# Shaping a nanobody against a DUF3833 family protein

The surface this nanobody covers is a stretch of β-strands and adjoining loops on a DUF3833 family protein from Candidatus Odyssella sp. Exposed aromatic side chains lie there among arginines and aspartates.

Target sequence: MDAISADCARLPAKALGAFAFEEFFLGSIGGSGFVEDRRGRVRRAFTVEMQGYWSGPDFVLDEVFRFRDGEIQRRSWRVTCAGGGRYWAAADDIVGFAEGTAGPGSIRWRYRLLVPVGRRKIAISFDDRMHLMDDGTLLDVSDMRKFGIRVGRLVLALARRP

Starting nanobody: QVQLVESGGGLVQTGDSLRLSCAASGRTSRIKFMGWFRQAPGKERELVAAIDGIEGSTYYADFAKGRFTISRDNAKNMLYLRMSSLKPEDTAVYYCAALVKEDTGGLRRLYTYWGQGTQVTVSS

Folding the sequences together gives this model.
Amino acid sequence: MDAISADCARLPAKALGAFAFEEFFLGSIGGSGFVEDRRGRVRRAFTVEMQGYWSGPDFVLDEVFRFRDGEIQRRSWRVTCAGGGRYWAAADDIVGFAEGTAGPGSIRWRYRLLVPVGRRKIAISFDDRMHLMDDGTLLDVSDMRKFGIRVGRLVLALARRP
Amino acid sequence: QVQLVESGGGLVQTGDSLRLSCAASGRTSRIKFMGWFRQAPGKERELVAAIDGIEGSTYYADFAKGRFTISRDNAKNMLYLRMSSLKPEDTAVYYCAALVKEDTGGLRRLYTYWGQGTQVTVSS
Repeated sequence: MDAISADCARLPAKALGAFAFEEFFLGSIGGSGFVEDRRGRVRRAFTVEMQGYWSGPDFVLDEVFRFRDGEIQRRSWRVTCAGGGRYWAAADDIVGFAEGTAGPGSIRWRYRLLVPVGRRKIAISFDDRMHLMDDGTLLDVSDMRKFGIRVGRLVLALARRP
Repeated sequence: QVQLVESGGGLVQTGDSLRLSCAASGRTSRIKFMGWFRQAPGKERELVAAIDGIEGSTYYADFAKGRFTISRDNAKNMLYLRMSSLKPEDTAVYYCAALVKEDTGGLRRLYTYWGQGTQVTVSS
């Protein structure tokens, strides 16, 4: 069974002068970041490697996070255009879907991620605000919330690799 | 693999209502989301509405809010789009889509499967 006929490979964000998510993330991307608790203490530092590629009309972003404590997390996003500089995305550990809204040099993603805590998974709301810097770095500051209360923050710097 | 077959398109007049249907078959137990997209001539494909099969959460494009209703019958593996107050701007091929979980070598991925599309034409 083939996924066929529909094509949003030429996402409308670029046509509107907005950040082209699929252009930045195509190919190999690397970065580093950390998670803060609600008191602003850095709790987890990590590196990340990403691979972005087209799979038919959709964009796939595979991520590998390597935390300082030795944990490795993997996630695969499937990203689809929703028209007018908007994106929607899904991954196995996302509750519902993620909504992306691109602007000039920026993209905002909002979603709920199931975060493992012990033997349980807890849904945490993420509000990722990503900005493309003049040197080509994409900086992300993500607010993490539970029941409307900020429980942490993630900071991530990403760069395309040759 | 999942197969999607749309039906219910046709020629209607401005102000009419129409219901699109999409039958899903194959490995449907792994479907995470279903949705409707449309593509008018010379335009990019755009999301119309989507529905989560577990929570029942829905999303509607701005042009669809208040006029279109997405629904899903999980027991029958059917997705519906009820369209009312149709306008000439709604003329497009409407596609059913499904996001399906697949596990390849321990990495869980979602794949999008598309139907063949059904034409909706709204005359003035």

All structures and binding outcomes here come from a computer model, not from measurement. Each variant is built on, and compared with, the best design so far, called the template. Numbering runs sequentially along each chain, without an antibody scheme, and residues are the nanobody's unless assigned to the target.

## 1. Positions 33, 101 and 111

Phe33 in CDR1 rests on target Gly96 and Phe97. In CDR3, Lys101 pairs with target Asp92 and Tyr111 lies against target Arg78. What follows from Phe33 to Ile, Lys101 to Arg and Tyr111 to Glu?

The variant scores far above the start and becomes the template. The pose shifts, Ile33 meets target Trp88, Arg101 keeps the salt bridge, and Glu111 forms one with target Arg78. That charge pairing plausibly helps, though no edit is tested alone.

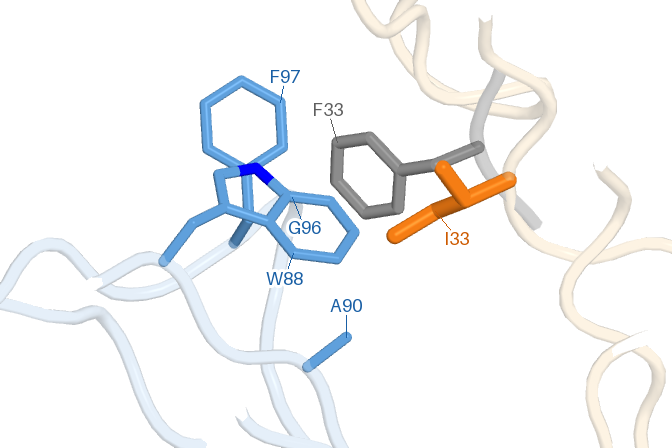
Phe33 to Ile near target Trp88 and Phe97, with the old side chain gray, the new orange and target residues blue. Only one of the repeated predictions is pictured each time, with dashes for its possible hydrogen bonds; the discussion ignores those that don't recur across predictions.

## 2. Positions 33, 59, 107 and 111

Ile33 and CDR2's Tyr59 touch target Trp88, CDR3's Leu107 covers target Arg74 to Ser76, and Glu111 pairs with target Arg78. How do Ile33 to Tyr, Tyr59 to Phe, Leu107 to Tyr and Glu111 to Trp fare?

They are predicted to be very harmful. The new rings all find contacts, but the pose moves, the Glu111 salt bridge goes, and Lys32 leaves target Asp92 and Ile94. The added bulk may force a poorer fit.

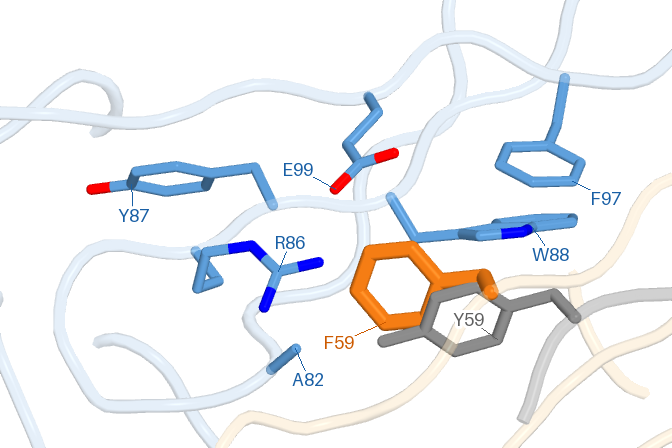
Tyr59 to Phe beside target Arg86, Trp88 and Phe97.

## 3. Positions 32, 107 and 112

Lys32 in CDR1 hydrogen-bonds to target Ile94's backbone, Leu107 covers target Arg74, and CDR3's Thr112 hydrogen-bonds to target Asp58. What about Lys32 to Leu, Leu107 to Glu and Thr112 to Lys?

This variant scores far below the template. Glu107 and Lys112 form salt bridges with target Arg74 and Asp58, while Leu32 loses the hydrogen bond. The new charge pairs may not repay the packing surrendered at 107.

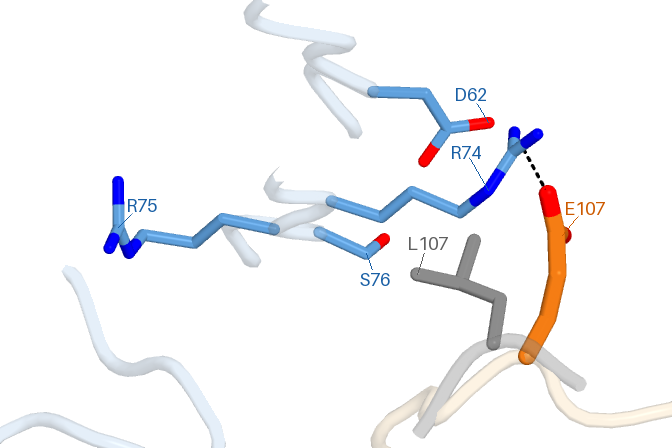
Leu107 to Glu beside target Arg74, Arg75 and Ser76.

## 4. Positions 52, 59 and 110

Asp52 in CDR2 touches target Gly96, and Tyr59 lies on target Trp88 and Phe97. CDR3's Leu110 covers target Ala90 to Asp92, its backbone bonded to target Arg78. What comes of Asp52 to Asn, Tyr59 to Val and Leu110 to Asp?

They are predicted to impair binding severely, and the model finds no reliable placement. Removing a ring and putting acid against the target's alanines could both contribute.

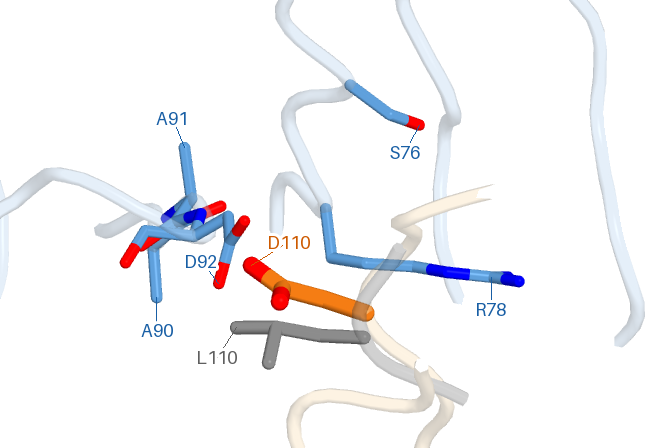
Leu110 to Asp near target Arg78, Ala90, Ala91 and Asp92.

## 5. Position 107

Leu107 lies across target Arg74, Arg75 and Ser76. What does Leu107 to Tyr do alone?

It is predicted to improve binding and is carried forward. Tyr107 keeps those contacts and reaches target Asp62, so broader coverage probably helps. The same edit appeared in variant 2, showing how a group can mask one member's effect.

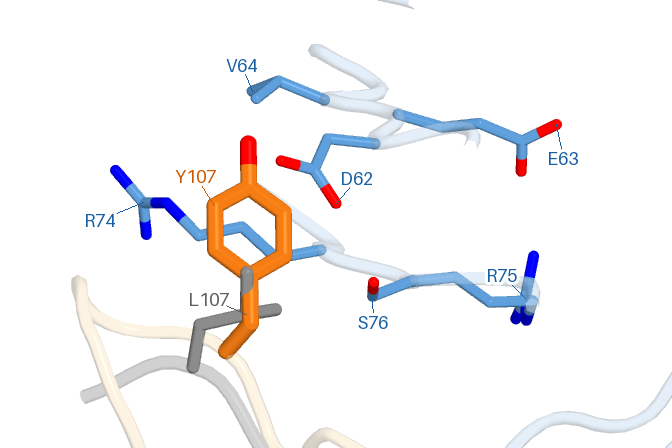
Leu107 to Tyr among target Asp62, Arg74, Arg75 and Ser76.

## 6. Positions 59, 110 and 112

Tyr59 touches target Trp88 and Phe97, Leu110 target Ala90 and Ala91, and Thr112 target Asp58. Where do Tyr59 to Phe, Leu110 to Trp and Thr112 to His lead?

The variant scores far below the template. All three gain contacts, although Lys32 slips off target Asp92 and framework Glu44 loses a salt bridge to target Arg10. The contacts do not readily explain so large a drop.

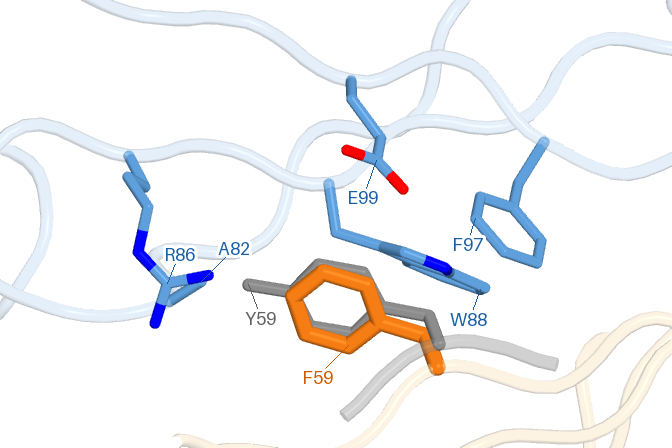
Tyr59 to Phe near target Ala82, Trp88, Phe97 and Glu99.

## 7. Positions 57, 107 and 110

Ser57 in CDR2 grazes target Gly96 and Phe97, Tyr107 spans target Asp62 and Arg74 to Ser76, and Leu110 covers the target's two alanines. How will Ser57 to Ile, Tyr107 to Lys and Leu110 to Tyr do?

They are predicted to be very harmful, leaving no dependable pose. Lysine beside the target's arginines is one possible cause.

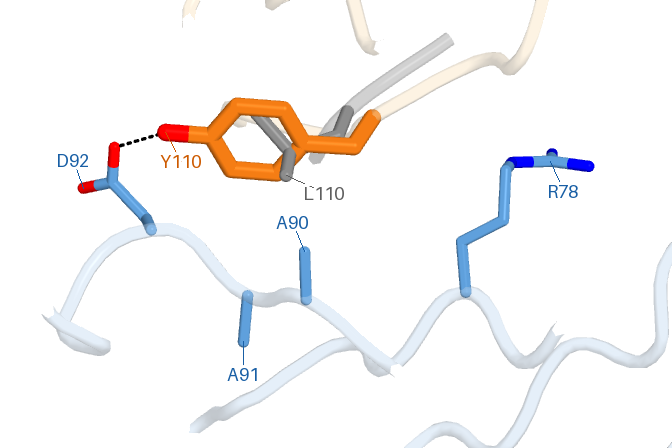
Leu110 to Tyr near target Arg78, Ala90 and Ala91.

## 8. Positions 33, 108, 111 and 112

Ile33 touches target Trp88 and Phe97, while Arg108, Glu111 and Thr112 bond to target Asp92, Arg78 and Asp58 respectively. What happens with Ile33 to Leu, Arg108 to Leu, Glu111 to Pro and Thr112 to Ser?

The variant scores below the template. Ser112 keeps its hydrogen bond, but the salt bridges at 108 and 111 vanish, and Leu33 and Tyr59 both lose target Trp88. These losses may add up.

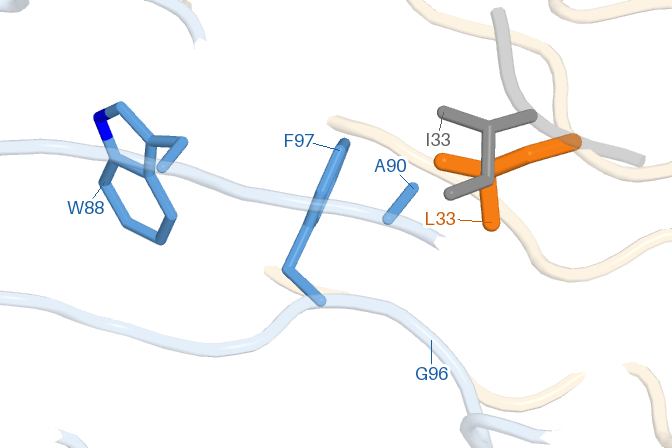
Ile33 to Leu near target Trp88, Gly96 and Phe97.

## 9. Positions 32, 110, 111 and 112

Lys32 bonds to target Ile94, Leu110 covers the target's alanines, and Glu111 and Thr112 hold target Arg78 and Asp58. What of Lys32 to Ala, Leu110 to Phe, Glu111 to Asp and Thr112 to Arg?

They are predicted to be harmless, with no gain, so the template stays. Ala32 loses contact and Asp111 hardly reaches target Arg78, while Phe110 extends to target Asp92 and Arg112 pairs with target Asp58. Gains and losses may cancel.

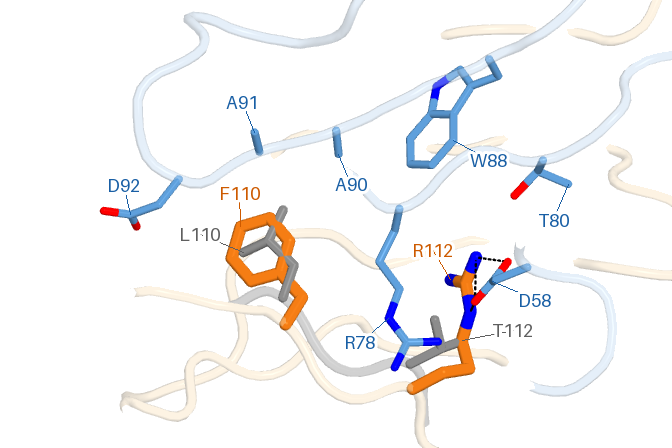
Leu110 to Phe and Thr112 to Arg near target Asp58, Arg78 and Ala90.

## 10. Positions 52, 107 and 112

Asp52 hydrogen-bonds to target Gly96's backbone, Tyr107 spans target Asp62 and Arg74 to Ser76, and Thr112 bonds to target Asp58. What do Asp52 to Gln, Tyr107 to Thr and Thr112 to Gln bring?

They are predicted to impair binding greatly. Both glutamines preserve the hydrogen bonds, but Thr107 only brushes the strand. Lost coverage there is a likely contributor.

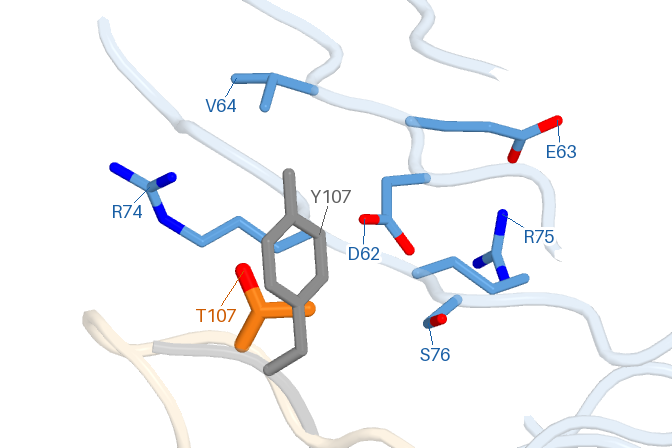
Tyr107 to Thr near target Asp62, Arg74 and Ser76.

## 11. Positions 32, 52, 59 and 109

Lys32 and Asp52 bond to target backbone, and Tyr59 rests on the target's aromatic pair. CDR3's Arg109 bonds to target Tyr53, Ser76 and Asp62. What results from Lys32 to Tyr, Asp52 to Tyr, Tyr59 to Asp and Arg109 to His?

The variant scores far below the template and has no convincing pose. Histidine probably cannot reproduce arginine's network, but with so many contacts disturbed the cause is uncertain.

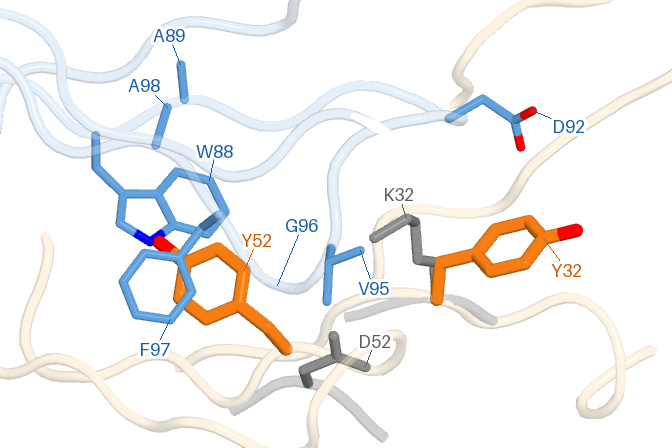
Asp52 to Tyr and Lys32 to Tyr, overlaid on the template's pose, near target Asp92, Gly96 and Phe97.

## 12. Positions 55, 99, 102 and 103

Glu55 in CDR2 touches target Val95. In CDR3, Leu99 touches target Trp88, while Glu102 and Asp103 have no lasting contact. How do Glu55 to Ser, Leu99 to Trp, Glu102 to Val and Asp103 to Leu compare?

They are predicted to be helpful, and this variant becomes the template. Trp99 lies against target Trp88, Ser55 makes only slight contact, and Val102 and Leu103 remain unengaged. The larger ring may pack better, or shedding three acids may suit the region around target Asp92.

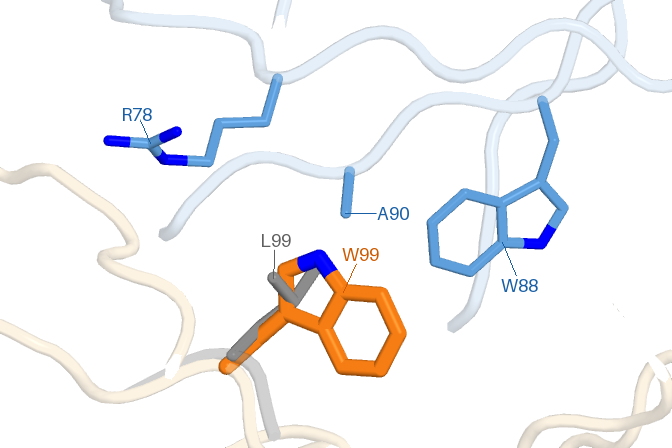
Leu99 to Trp near target Arg78, Trp88 and Ala90.

## 13. Position 108

Arg108 now leans on target Asp92 without a salt bridge. What does Arg108 to Tyr change?

It is predicted to be harmless, scoring level with the template, and is not kept. Tyr108 touches the same residue, suggesting that positive charge is dispensable here.

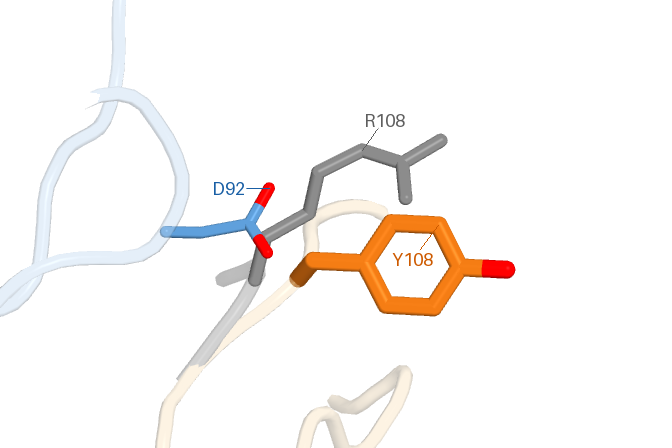
Arg108 to Tyr beside target Asp92.

## 14. Positions 52, 101 and 108

Asp52 bonds to target Gly96, Arg101 pairs with target Asp92, and Arg108 leans on that aspartate. What is the effect of Asp52 to Phe, Arg101 to Tyr and Arg108 to Lys?

They are predicted to be very harmful, and the model cannot settle on a complex. Phenylalanine cannot make the side-chain hydrogen bond, nor tyrosine the salt bridge, and either loss could matter.

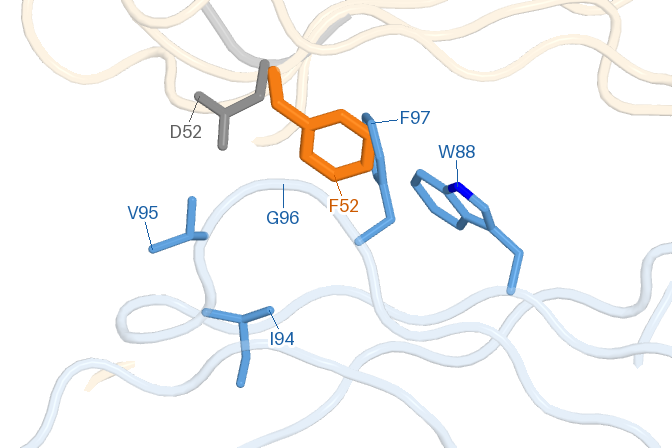
Asp52 to Phe, overlaid on the template's pose, near target Val95, Gly96 and Phe97.

## 15. Positions 32, 57, 59 and 106

Lys32 touches target Asp92 and Ile94, Ser57 and Tyr59 meet target Phe97, and CDR3's Gly106 skims target Arg74. What about Lys32 to Arg, Ser57 to Phe, Tyr59 to Arg and Gly106 to Ala?

The variant scores far below the template. Arg32 and Arg59 form salt bridges with target Asp92 and Glu99, and Ala106 packs against target Arg74. However, Phe57 leaves target Phe97, and framework Asp62 loses its pairing with target Arg86. A disturbed CDR2 fit may outweigh the new bonds.

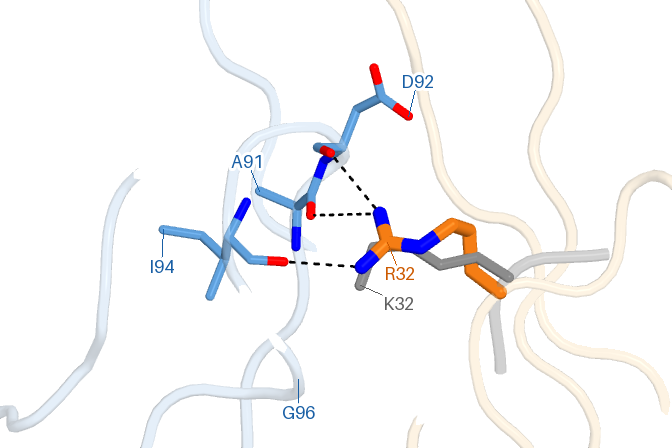
Lys32 to Arg near target Ala91, Asp92 and Ile94.

## 16. Position 107

Tyr107 covers target Asp62 and Arg74 to Ser76. How does Tyr107 to Ile fare?

It is predicted to leave binding about unchanged, so Tyr107 stays. Ile107 loses target Ser76 but still reaches target Asp62, which the original leucine did not. Coverage seems to matter more than aromaticity.

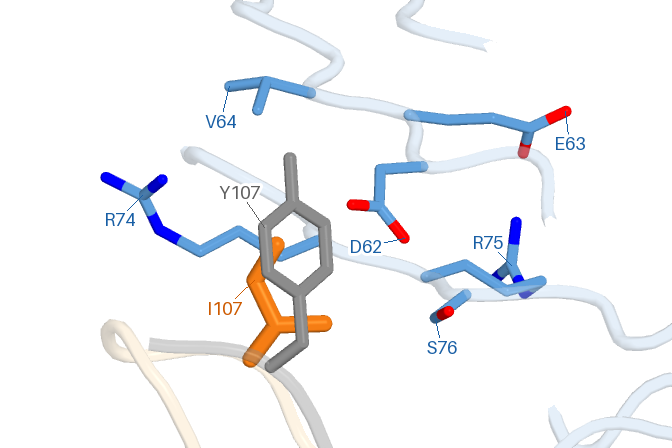
Tyr107 to Ile among target Asp62, Arg74 and Arg75.

## 17. Positions 51, 106 and 110

Ile51 in CDR2 grazes target Phe97, Gly106 skims target Arg74, and Leu110 covers target Ala90 and Ala91. What follows from Ile51 to Phe, Gly106 to Arg and Leu110 to Glu?

They are predicted to impair binding severely, with no trustworthy pose. Arg106 could repel target Arg74, and Glu110 would bring charge to a nonpolar patch beside target Asp92.

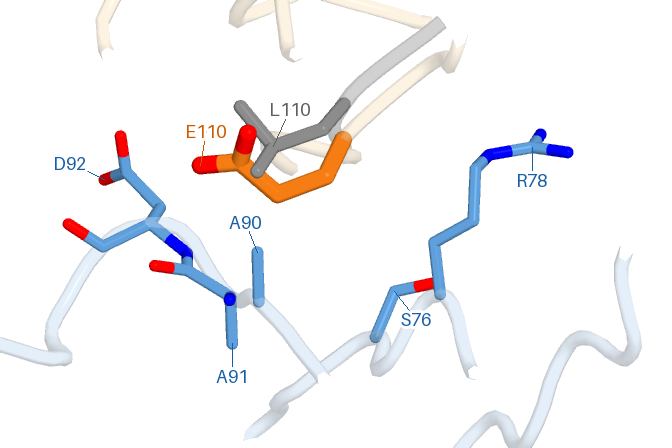
Leu110 to Glu near target Ala90, Ala91 and Asp92.

## What this target wants

The best design is variant 12, which includes the edits of variants 1 and 5 and scores far above the start.

Final nanobody: QVQLVESGGGLVQTGDSLRLSCAASGRTSRIKIMGWFRQAPGKERELVAAIDGISGSTYYADFAKGRFTISRDNAKNMLYLRMSSLKPEDTAVYYCAAWVRVLTGGYRRLETYWGQGTQVTVSS

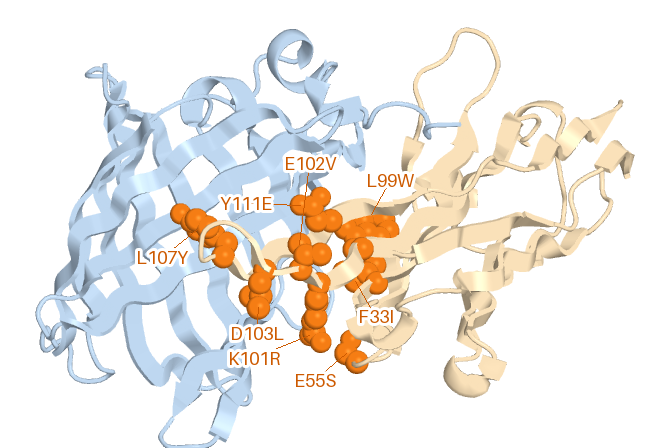
The final complex, with the target pale blue, the nanobody pale orange and side chains that differ from the start as orange spheres.

The predictions favor hydrophobic and aromatic cover over target Trp88 and Phe97, supplied by Ile33, Leu47, Tyr59 and Trp99. They also favor a large uncharged side chain at 107, tyrosine or isoleucine, and a nonpolar one at 110, leucine or perhaps phenylalanine.

Around this packing, the favored design matches charges: Arg101 with target Asp92, Arg109 with target Asp62 and Glu111 with target Arg78, plus framework Glu44 and Asp62 with target Arg10 and Arg86. Lys32, Asp52 and Thr112 add hydrogen bonds, while position 108 accepts either arginine or tyrosine.

The predictions argue against replacing Asp52 or Tyr59, placing acids at 110, or making 107 small or charged, although all these edits were tried only in groups. Extra contacts or salt bridges do not by themselves ensure better predicted binding.